# A nanobody against a YCII-related domain-containing protein

The target, a YCII-related domain-containing protein: MLFMLRFYDKPDTFALRQRLLPAHLAWLESRKQSIKLAGSLRAEPDGNPDGACWLVEAENFAGAERCYLDDPFWVEGMRERVEVRSLSKAFDGKVEV

The starting nanobody, numbered sequentially rather than by an antibody scheme: EVQLVESGGGLVQPGGSLRLSCAASGYTGVFYMMGWYRQAPGKGREFVAAILVDGDPFYADSVKGRFTISRDNSKNTVYLQMNSLRAEDTAVYYCAARSRSGTGFHYWGQGTQVTVSS

A model of the two together, with the target as the first chain:
């Protein structure tokens, strides 16, 4: 099953984010089998990130909730909250982004 | 204001046991997920264990078989039974809670010290 995870970052965390970013990217690389897409979100394209959107393949909601628990951004408290939703594709075909 | 308060930390010899508790105040309802993280001196914080509202637990590999997480939803309280403690388990242990499935805030406690030393 596919799930969408929407992270909301705490305000004024850009410096923390940049310090953690190398570890976060290495962590994401090791999770490519389950985290199919991970991207940072911005209110403006050239602004600082304020959250993230992930597409996650998991067996159920519990698996989707497990997938971020040891992410450096999560464990260091940069994320204020997360939304988890099951996701159904509008079309059955593969999506390349 | 939501507050998470840890208790039960202390000094213990290798091979010993401790039971941590974390009580929540200022929250009406049942947390979807509660859990424990730890931070040893000079290291980053790491995941230890988490438990969902239905009792489904998750553990870091380093603690599987030695630690047991549990919760009492009527008290908004999470517990960590730590057995077969080792020097490497020495850390400040932080309680964490997430308010709802699907949408929720993540809260942190202030931490309790666990020291494993002879």
């Amino acid at each position: 099953m596919l799930f969408m995870l929407r992270f909301y970052d705490k305000p004024d965390t850009f410096a923390l984010r940049q310090r953690l970013l190398p570890a976060h990217l290495a962590w994401l690389e090791s999770r490519k089998q389950s985290i199919k897409l991970a991207g940072s979100l911005r209110a403006e394209p050239d602004g600082n990130p304020d959250g993230a959107c992930w597409l996650v393949e998991a067996e159920n909601f519990a698996g989707a909730e497990r997938c971020y628990l040891d992410d450096p951004f999560w464990v260091e408290g940069m994320r204020e909250r997360v939304e988890v939703r099951s996701l159904s594709k509008a079309f059955d075909g593969k999506v390349e982004v | 204001e939501v507050q998470l308060v840890e208790s039960g930390g202390g000094l213990v010899q290798p091979g010993g046991s401790l039971r941590l508790s974390c009580a929540a105040s200022g929250y009406t309802g049942v947390f979807y997920m509660m859990g424990w993280y730890r931070q040893a001196p000079g290291k980053g914080r790491e995941f230890v264990a988490a438990i969902l509202v239905d009792g489904d637990p998750f553990y870091a590999d380093s603690v599987k078989g030695r630690f047991t997480i549990s919760r009492d939803n009527s008290k908004n309280t999470v517990y960590l039974q730590m057995n077969s403690l080792r020097a490497e388990d020495t850390a400040v242990y932080y309680c964490a809670a997430r308010s709802r499935s699907g949408t929720g805030f993540h809260y942190w406690g202030q931490g309790t010290q666990v020291t494993v030393s002879s």

Every structure and binding outcome here is predicted by a model, not measured in an assay.

## Step 1. Y32R/G104L

For Y32R/G104L, the model expects binding to fall sharply. In the starting binder, Y32 of CDR1 rests against E65 on a target helix, and G104 of CDR3 hydrogen-bonds backbone to backbone with V82 on a target strand. The variant cannot be placed reliably. Leucine may crowd the strand pairing, but this step cannot separate the substitutions, and the starting design remains the running best.

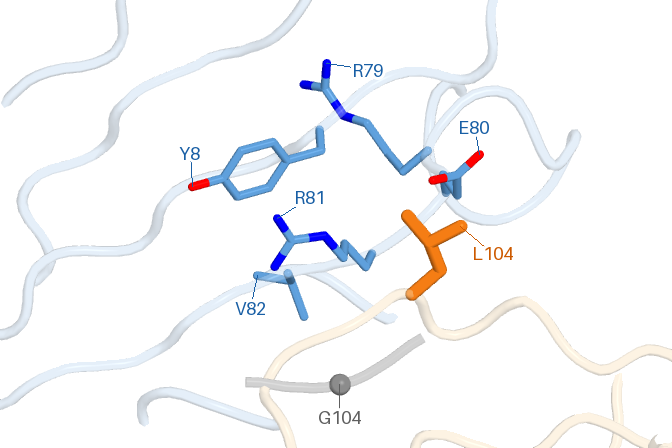
G104L, laid onto the earlier pose, near target R79, E80, R81 and V82, with the old side chain gray, the new one orange and target residues blue. Each close-up shows one of several predicted models, with close polar atoms joined by dashes; the text goes by what most predictions agree on, which may be fewer bonds.

## Step 2. F58W/H106S

Under F58W/H106S, predicted binding to the target is worse. The binder's F58, in CDR2, lies across target A62, R66 and L69, whereas tryptophan retains only R66. In CDR3, S106 preserves the histidine's contact with target W74 and its backbone pairing with E80, and adds a hydrogen bond to the target's R79 backbone. Lost nonpolar packing may outweigh the polar gain, and neither substitution is kept.

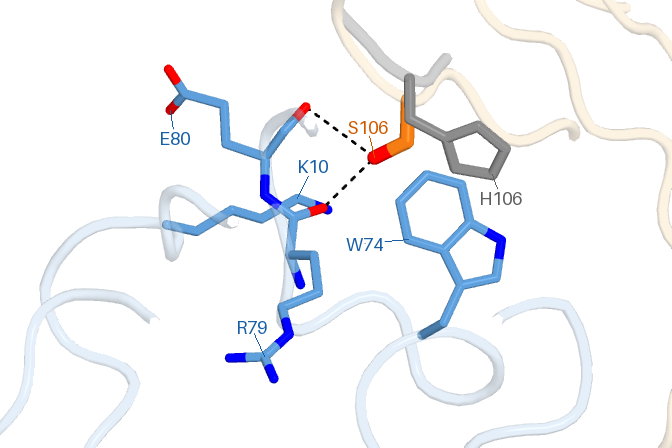
H106S with target K10, W74, R79 and E80.

## Step 3. R98N/G104P

Variant R98N/G104P behaves in the model as a severely compromised binder, with no dependable pose. The binder's R98, in CDR3, forms a salt bridge with target E65 and both touches and hydrogen-bonds to V82. Asparagine lacks its reach and charge, while proline at 104 has no backbone NH to offer the target strand. Either could be responsible, and both are dropped.

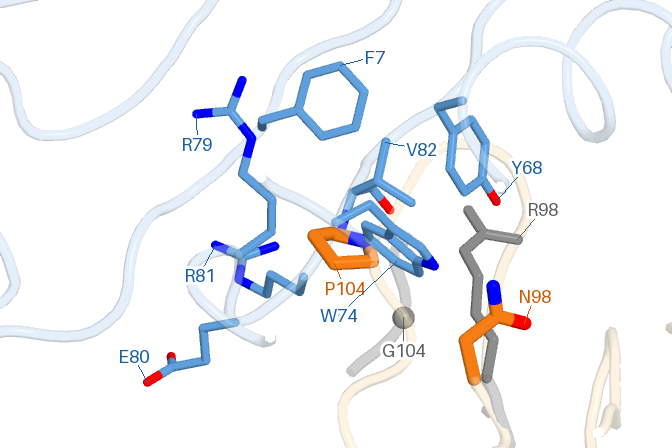
R98N/G104P, laid onto the earlier pose, near target Y68, W74, E80, R81 and V82.

## Step 4. Y32R/D56E

As for Y32R/D56E, the binder is predicted to end up binding far better. Where the tyrosine merely leaned on target E65, R32 forms a salt bridge. Binder position 56, in CDR2, only grazes target A62 with either acid. Nearby, binder L52 gains contact with target E65, and R98 with target W74.

Charge pairing is the likeliest explanation, although the substitutions are not tested apart. The result also points to G104L as the liability in step 1. This variant becomes the running best.

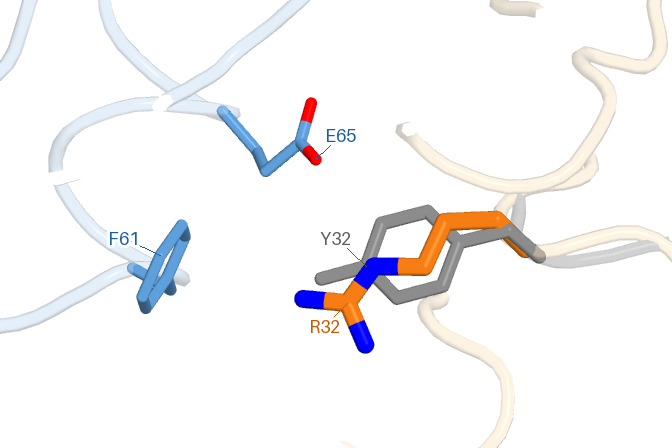
Y32R with target F61 and E65.

## Step 5. R98Y/G102D

For R98Y/G102D, the model expects a steep fall in binding and finds no reliable placement. In the running best, R98 bridges to target E65, hydrogen-bonds to Y68 and lies against W74 and V82. Tyrosine cannot supply that charge. Binder G102, in CDR3, skims target E83 and R85, so aspartate there might also be repelled by E83. Both substitutions are discarded.

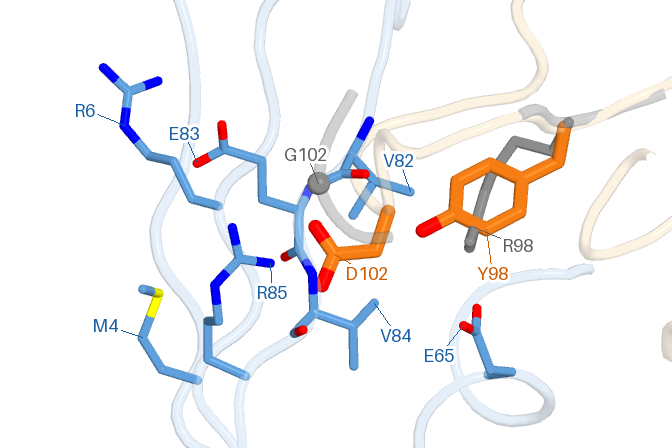
R98Y/G102D, laid onto the earlier pose, near target E65, V82, E83 and R85.

## Step 6. G104Y

Under G104Y, binding to the target is predicted to be much worse. The binder's Y104 reaches target W74 and G77 and hydrogen-bonds to the backbones of V75 and E80, but the pairing with V82 disappears. Binder F105 also loses target R81. The side chain seems to push CDR3 out of register with the target strand, a cost its new contacts do not repay. Glycine stays.

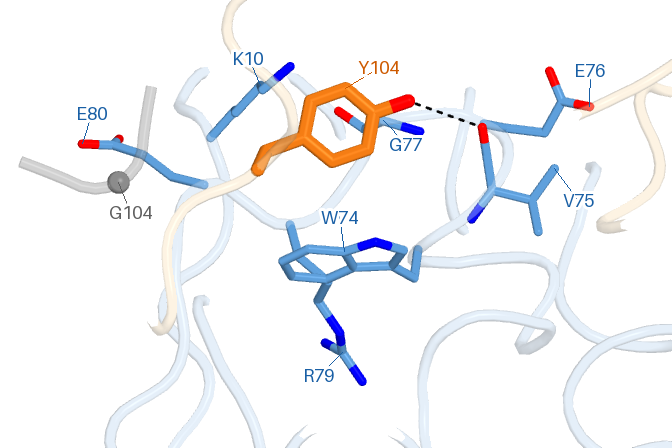
G104Y, with the old binder laid onto the new pose, near target W74, V75, G77 and E80.

## Step 7. G104P

Variant G104P is modelled as a greatly weakened binder. Proline touches target E80 instead of pairing with V82, and the pose shifts so that binder G102 takes over that pairing. In the framework, Y37 and R45 lose their hydrogen bonds to target W74 and E76, respectively. With tyrosine and proline each unfavorable alone, the site appears to need glycine's small size or backbone freedom, and G104 is retained.

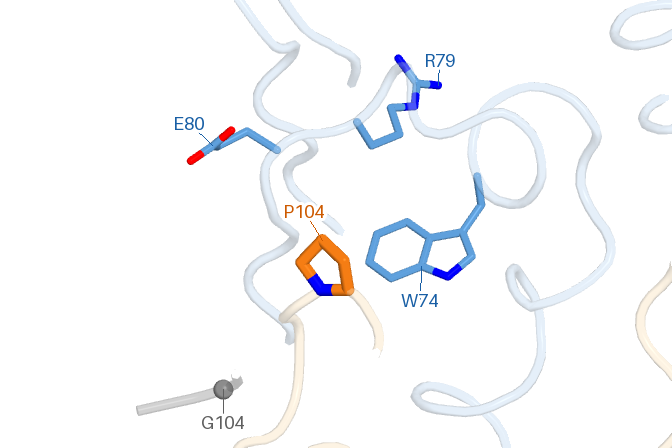
G104P, with the old binder laid onto the new pose, near target W74, R79 and E80.

## Step 8. R32Y/E56N

As for R32Y/E56N, the binder ends up with far poorer predicted binding. Restoring tyrosine reduces the salt bridge with target E65 to simple contact, and binder G104 loses its pairing with target V82. N56 grazes target A62 just as glutamate does. This supports a role for the charge at 32, though position 56 again changes alongside it. The running best stands.

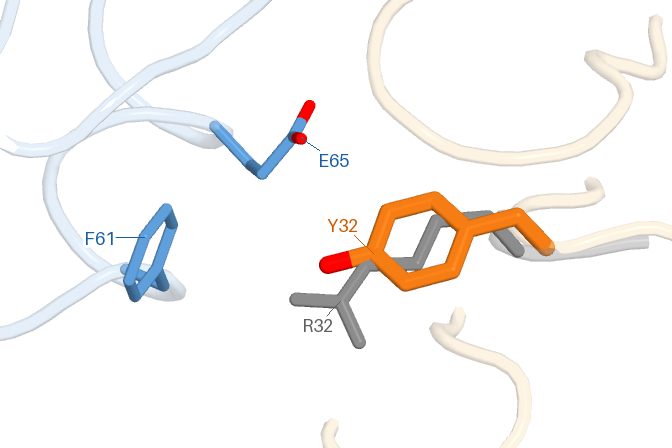
R32Y with target F61 and E65.

## Step 9. E56Y

For E56Y, the model expects binding to fall. Tyrosine makes fuller contact with target A62, while binder S101 loses a backbone hydrogen bond to target R85. The contacts do not clearly explain the result, though removing a negative charge near target R66 might contribute. E56 is kept.

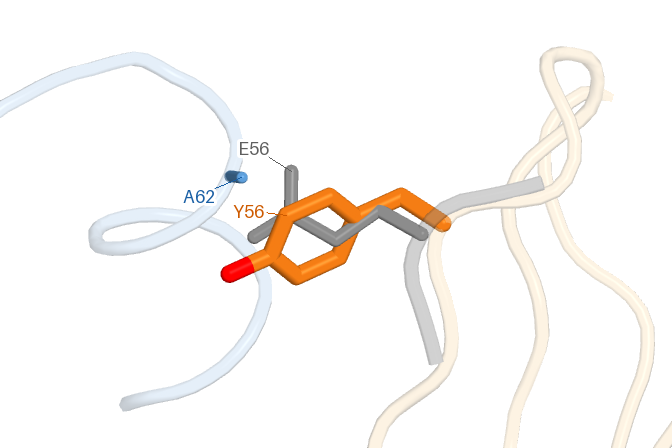
E56Y with target A62.

## Step 10. F58Y/F105T

Under F58Y/F105T, computed binding is far worse. The binder's Y58 holds target R66 and L69 but loses A62. In CDR3, F105 lies along target E80 and R81, whereas threonine, probably too short, makes no lasting contact. Neighboring H106 also loses its backbone pairing with target E80. Both the helix and strand contacts suffer, so the cost cannot be assigned, and neither substitution is adopted.

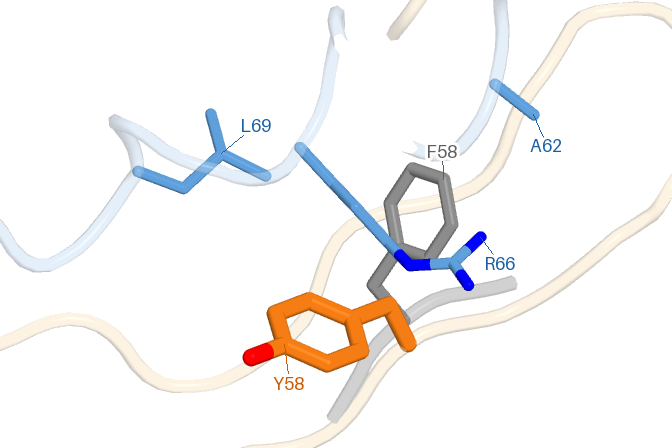
F58Y with target A62, R66 and L69.

## Step 11. R32S/L52N

Variant R32S/L52N behaves as a badly compromised binder in the prediction, which yields no trustworthy pose. Serine removes the charge that pairs with target E65. Asparagine puts a polar amide in CDR2 where leucine covers target A62 and E65. Both plausibly loosen the hold on the same helix, and both are set aside.

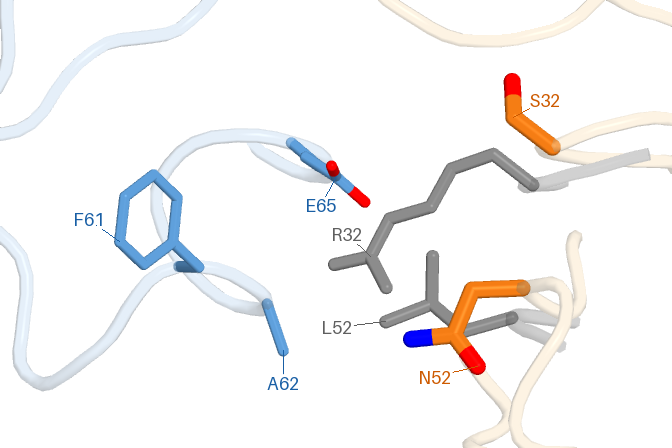
R32S/L52N with target F61, A62 and E65.

## Step 12. H106L

As for H106L, the binder is expected to bind about as well as before. Like histidine, leucine sits against target W74 and pairs through its backbone with E80. The ring therefore seems dispensable, as suits a position whose hydrogen bonding uses the main chain. With no gain, H106 stays in the running best.

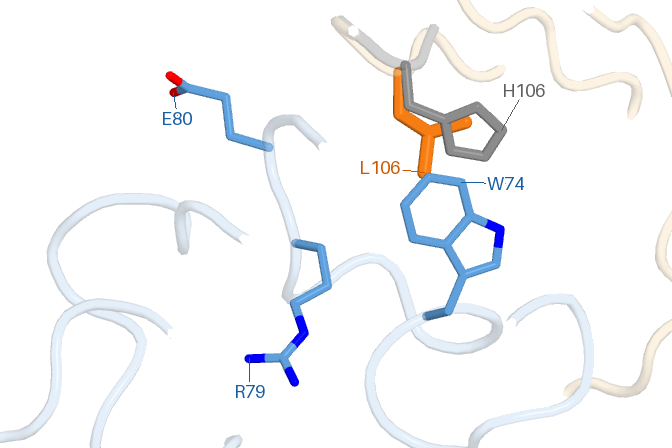
H106L with target W74, R79 and E80.

## Step 13. M33Y

For M33Y, the model expects binding to drop substantially. The binder's M33, in CDR1, fits against target E65 and L69. Tyrosine keeps L69, trades E65 for Y68 and hydrogen-bonds to W74. However, binder Y37 loses both its hydrogen bond and its packing with target W74, and F58 loses target A62. The rigid ring appears to displace neighbors that flexible methionine accommodates, so M33 remains.

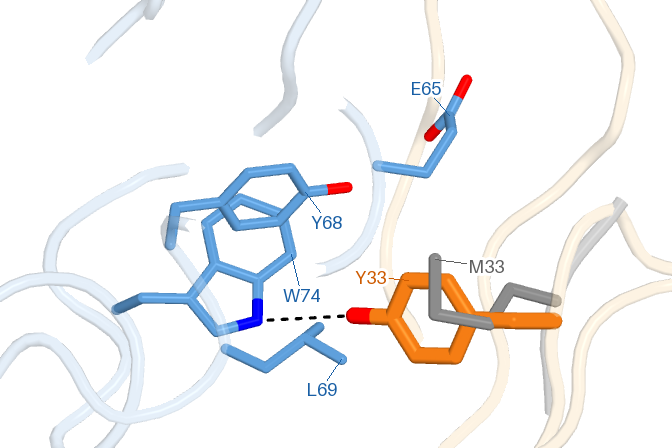
M33Y with target E65, Y68, L69 and W74.

## Step 14. Y59F/F105R

Under Y59F/F105R, predicted binding to the target is better. The binder's R105 still lies along target R81 and now forms a salt bridge with E80, suggesting that a long, positive side chain suits this strand. In CDR2, Y59 only brushes target R66, while F59 hydrogen-bonds to it through the backbone, presumably after a small adjustment. Either could provide the gain, and both enter the running best.

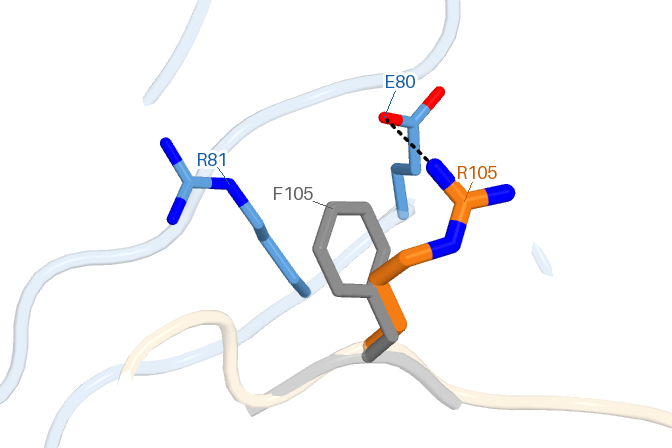
F105R with target E80 and R81.

## Step 15. F58L/G104S

Variant F58L/G104S is predicted to be a much poorer binder. The binder's L58 keeps target R66 but loses A62 and L69. S104 still hydrogen-bonds to the target's V82 backbone, but the main-chain pairing is gone, and binder T103 and R105 lose their contacts with target R81. Even modest changes seem disruptive here, though their separate costs are unknown. Neither is carried forward.

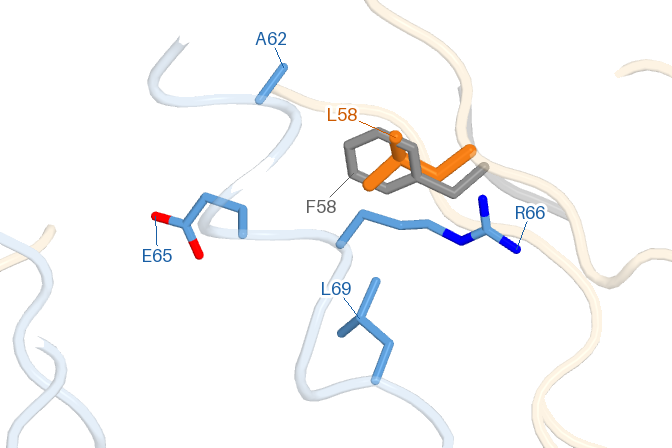
F58L with target A62, E65, R66 and L69.

## Step 16. F58N

As for F58N, the binder ends up binding far worse in the model, with no credible pose. A small polar amide is poorly suited to covering target A62, R66 and L69. Tryptophan, tyrosine and leucine each lost part of this patch in paired substitutions, so phenylalanine's shape probably matters along with its nonpolar character. F58 stays.

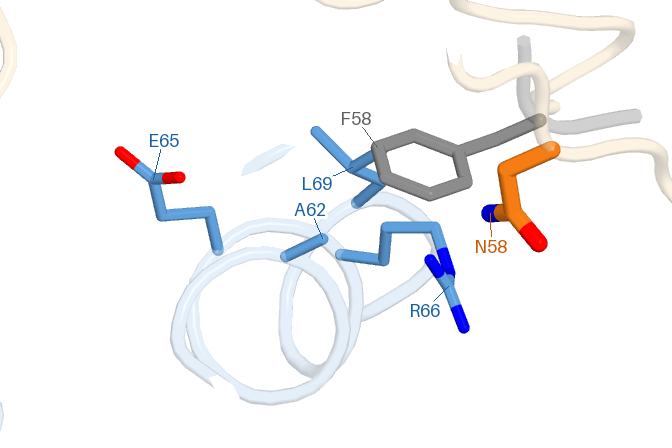
F58N with target A62, E65, R66 and L69.

## Step 17. H106Q

For H106Q, the model expects binding to rise. Glutamine retains the contact with target W74 and the backbone pairing with E80. Since histidine and leucine do the same, the contacts do not explain the improvement. Q106 joins the running best.

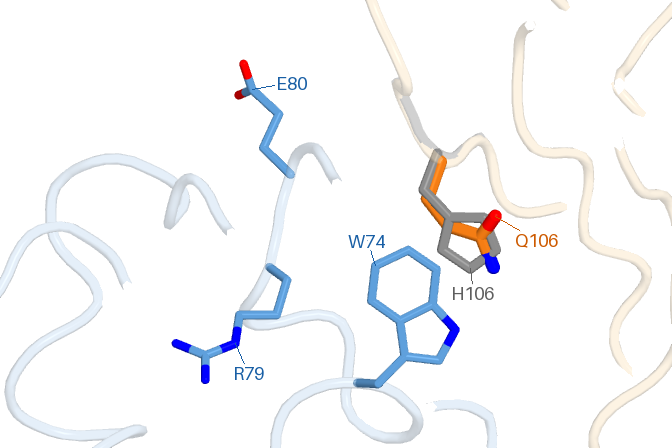
H106Q with target W74, R79 and E80.

## Step 18. F59N/Q106N

Under F59N/Q106N, the predicted binding is much worse. The binder's N59 loses the backbone hydrogen bond to target R66, and framework F47 loses contact with that same arginine. N106 keeps its contacts with target W74 and E80, although binder R105 loses target R81. The disturbance around R66 may matter most, but neither substitution is isolated, and neither is kept.

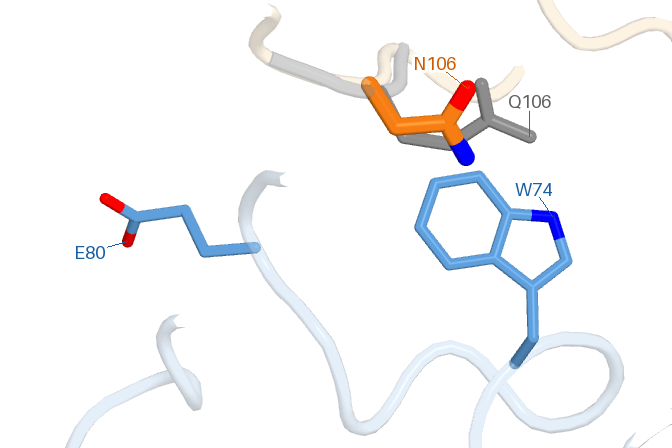
Q106N with target W74 and E80.

## The final design

The best design overall comes from step 17. It carries Y32R/D56E/Y59F/F105R/H106Q, has a confidently modelled interface and is predicted to bind far better than the starting nanobody.

Final sequence: EVQLVESGGGLVQPGGSLRLSCAASGYTGVFRMMGWYRQAPGKGREFVAAILVDGEPFFADSVKGRFTISRDNSKNTVYLQMNSLRAEDTAVYYCAARSRSGTGRQYWGQGTQVTVSS

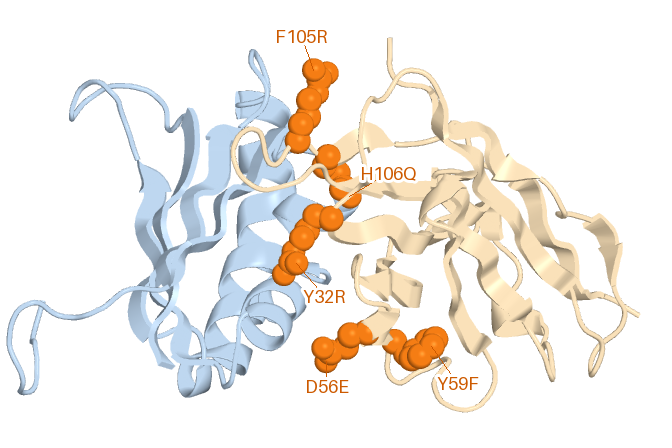
The final complex, with the target pale blue, the binder pale orange and side chains that differ from the start as orange spheres.

## What the target wants from a binder

On the target's helical surface, the predictions favor positive charge at E65, supplied by binder R32 and R98, beside close nonpolar packing. That packing comes from flexible M33, aliphatic L52 and the plain aromatic ring of F58, which spans target A62, R66 and L69. Binder E56 fares better than tyrosine, and F59 reaches target R66 through its backbone. The framework contributes too, with F47 against target L69 and D70, and Y37, R45 and W108 around target W74 to G77.

Along the target strand, they favor backbone pairing of binder G104 with V82 and of binder position 106 with E80. Glutamine does best among the residues tried at 106. Position 105 appears to suit a long side chain against target R81. Arginine serves there, although its salt bridge to E80 is not a steady feature of the final model.

The predictions argue against replacing the binder's G104 or F58, putting a bulky ring at 33, or giving up the charges facing target E65. Added contacts tend not to help when they displace the strand pairing or the packing already in place.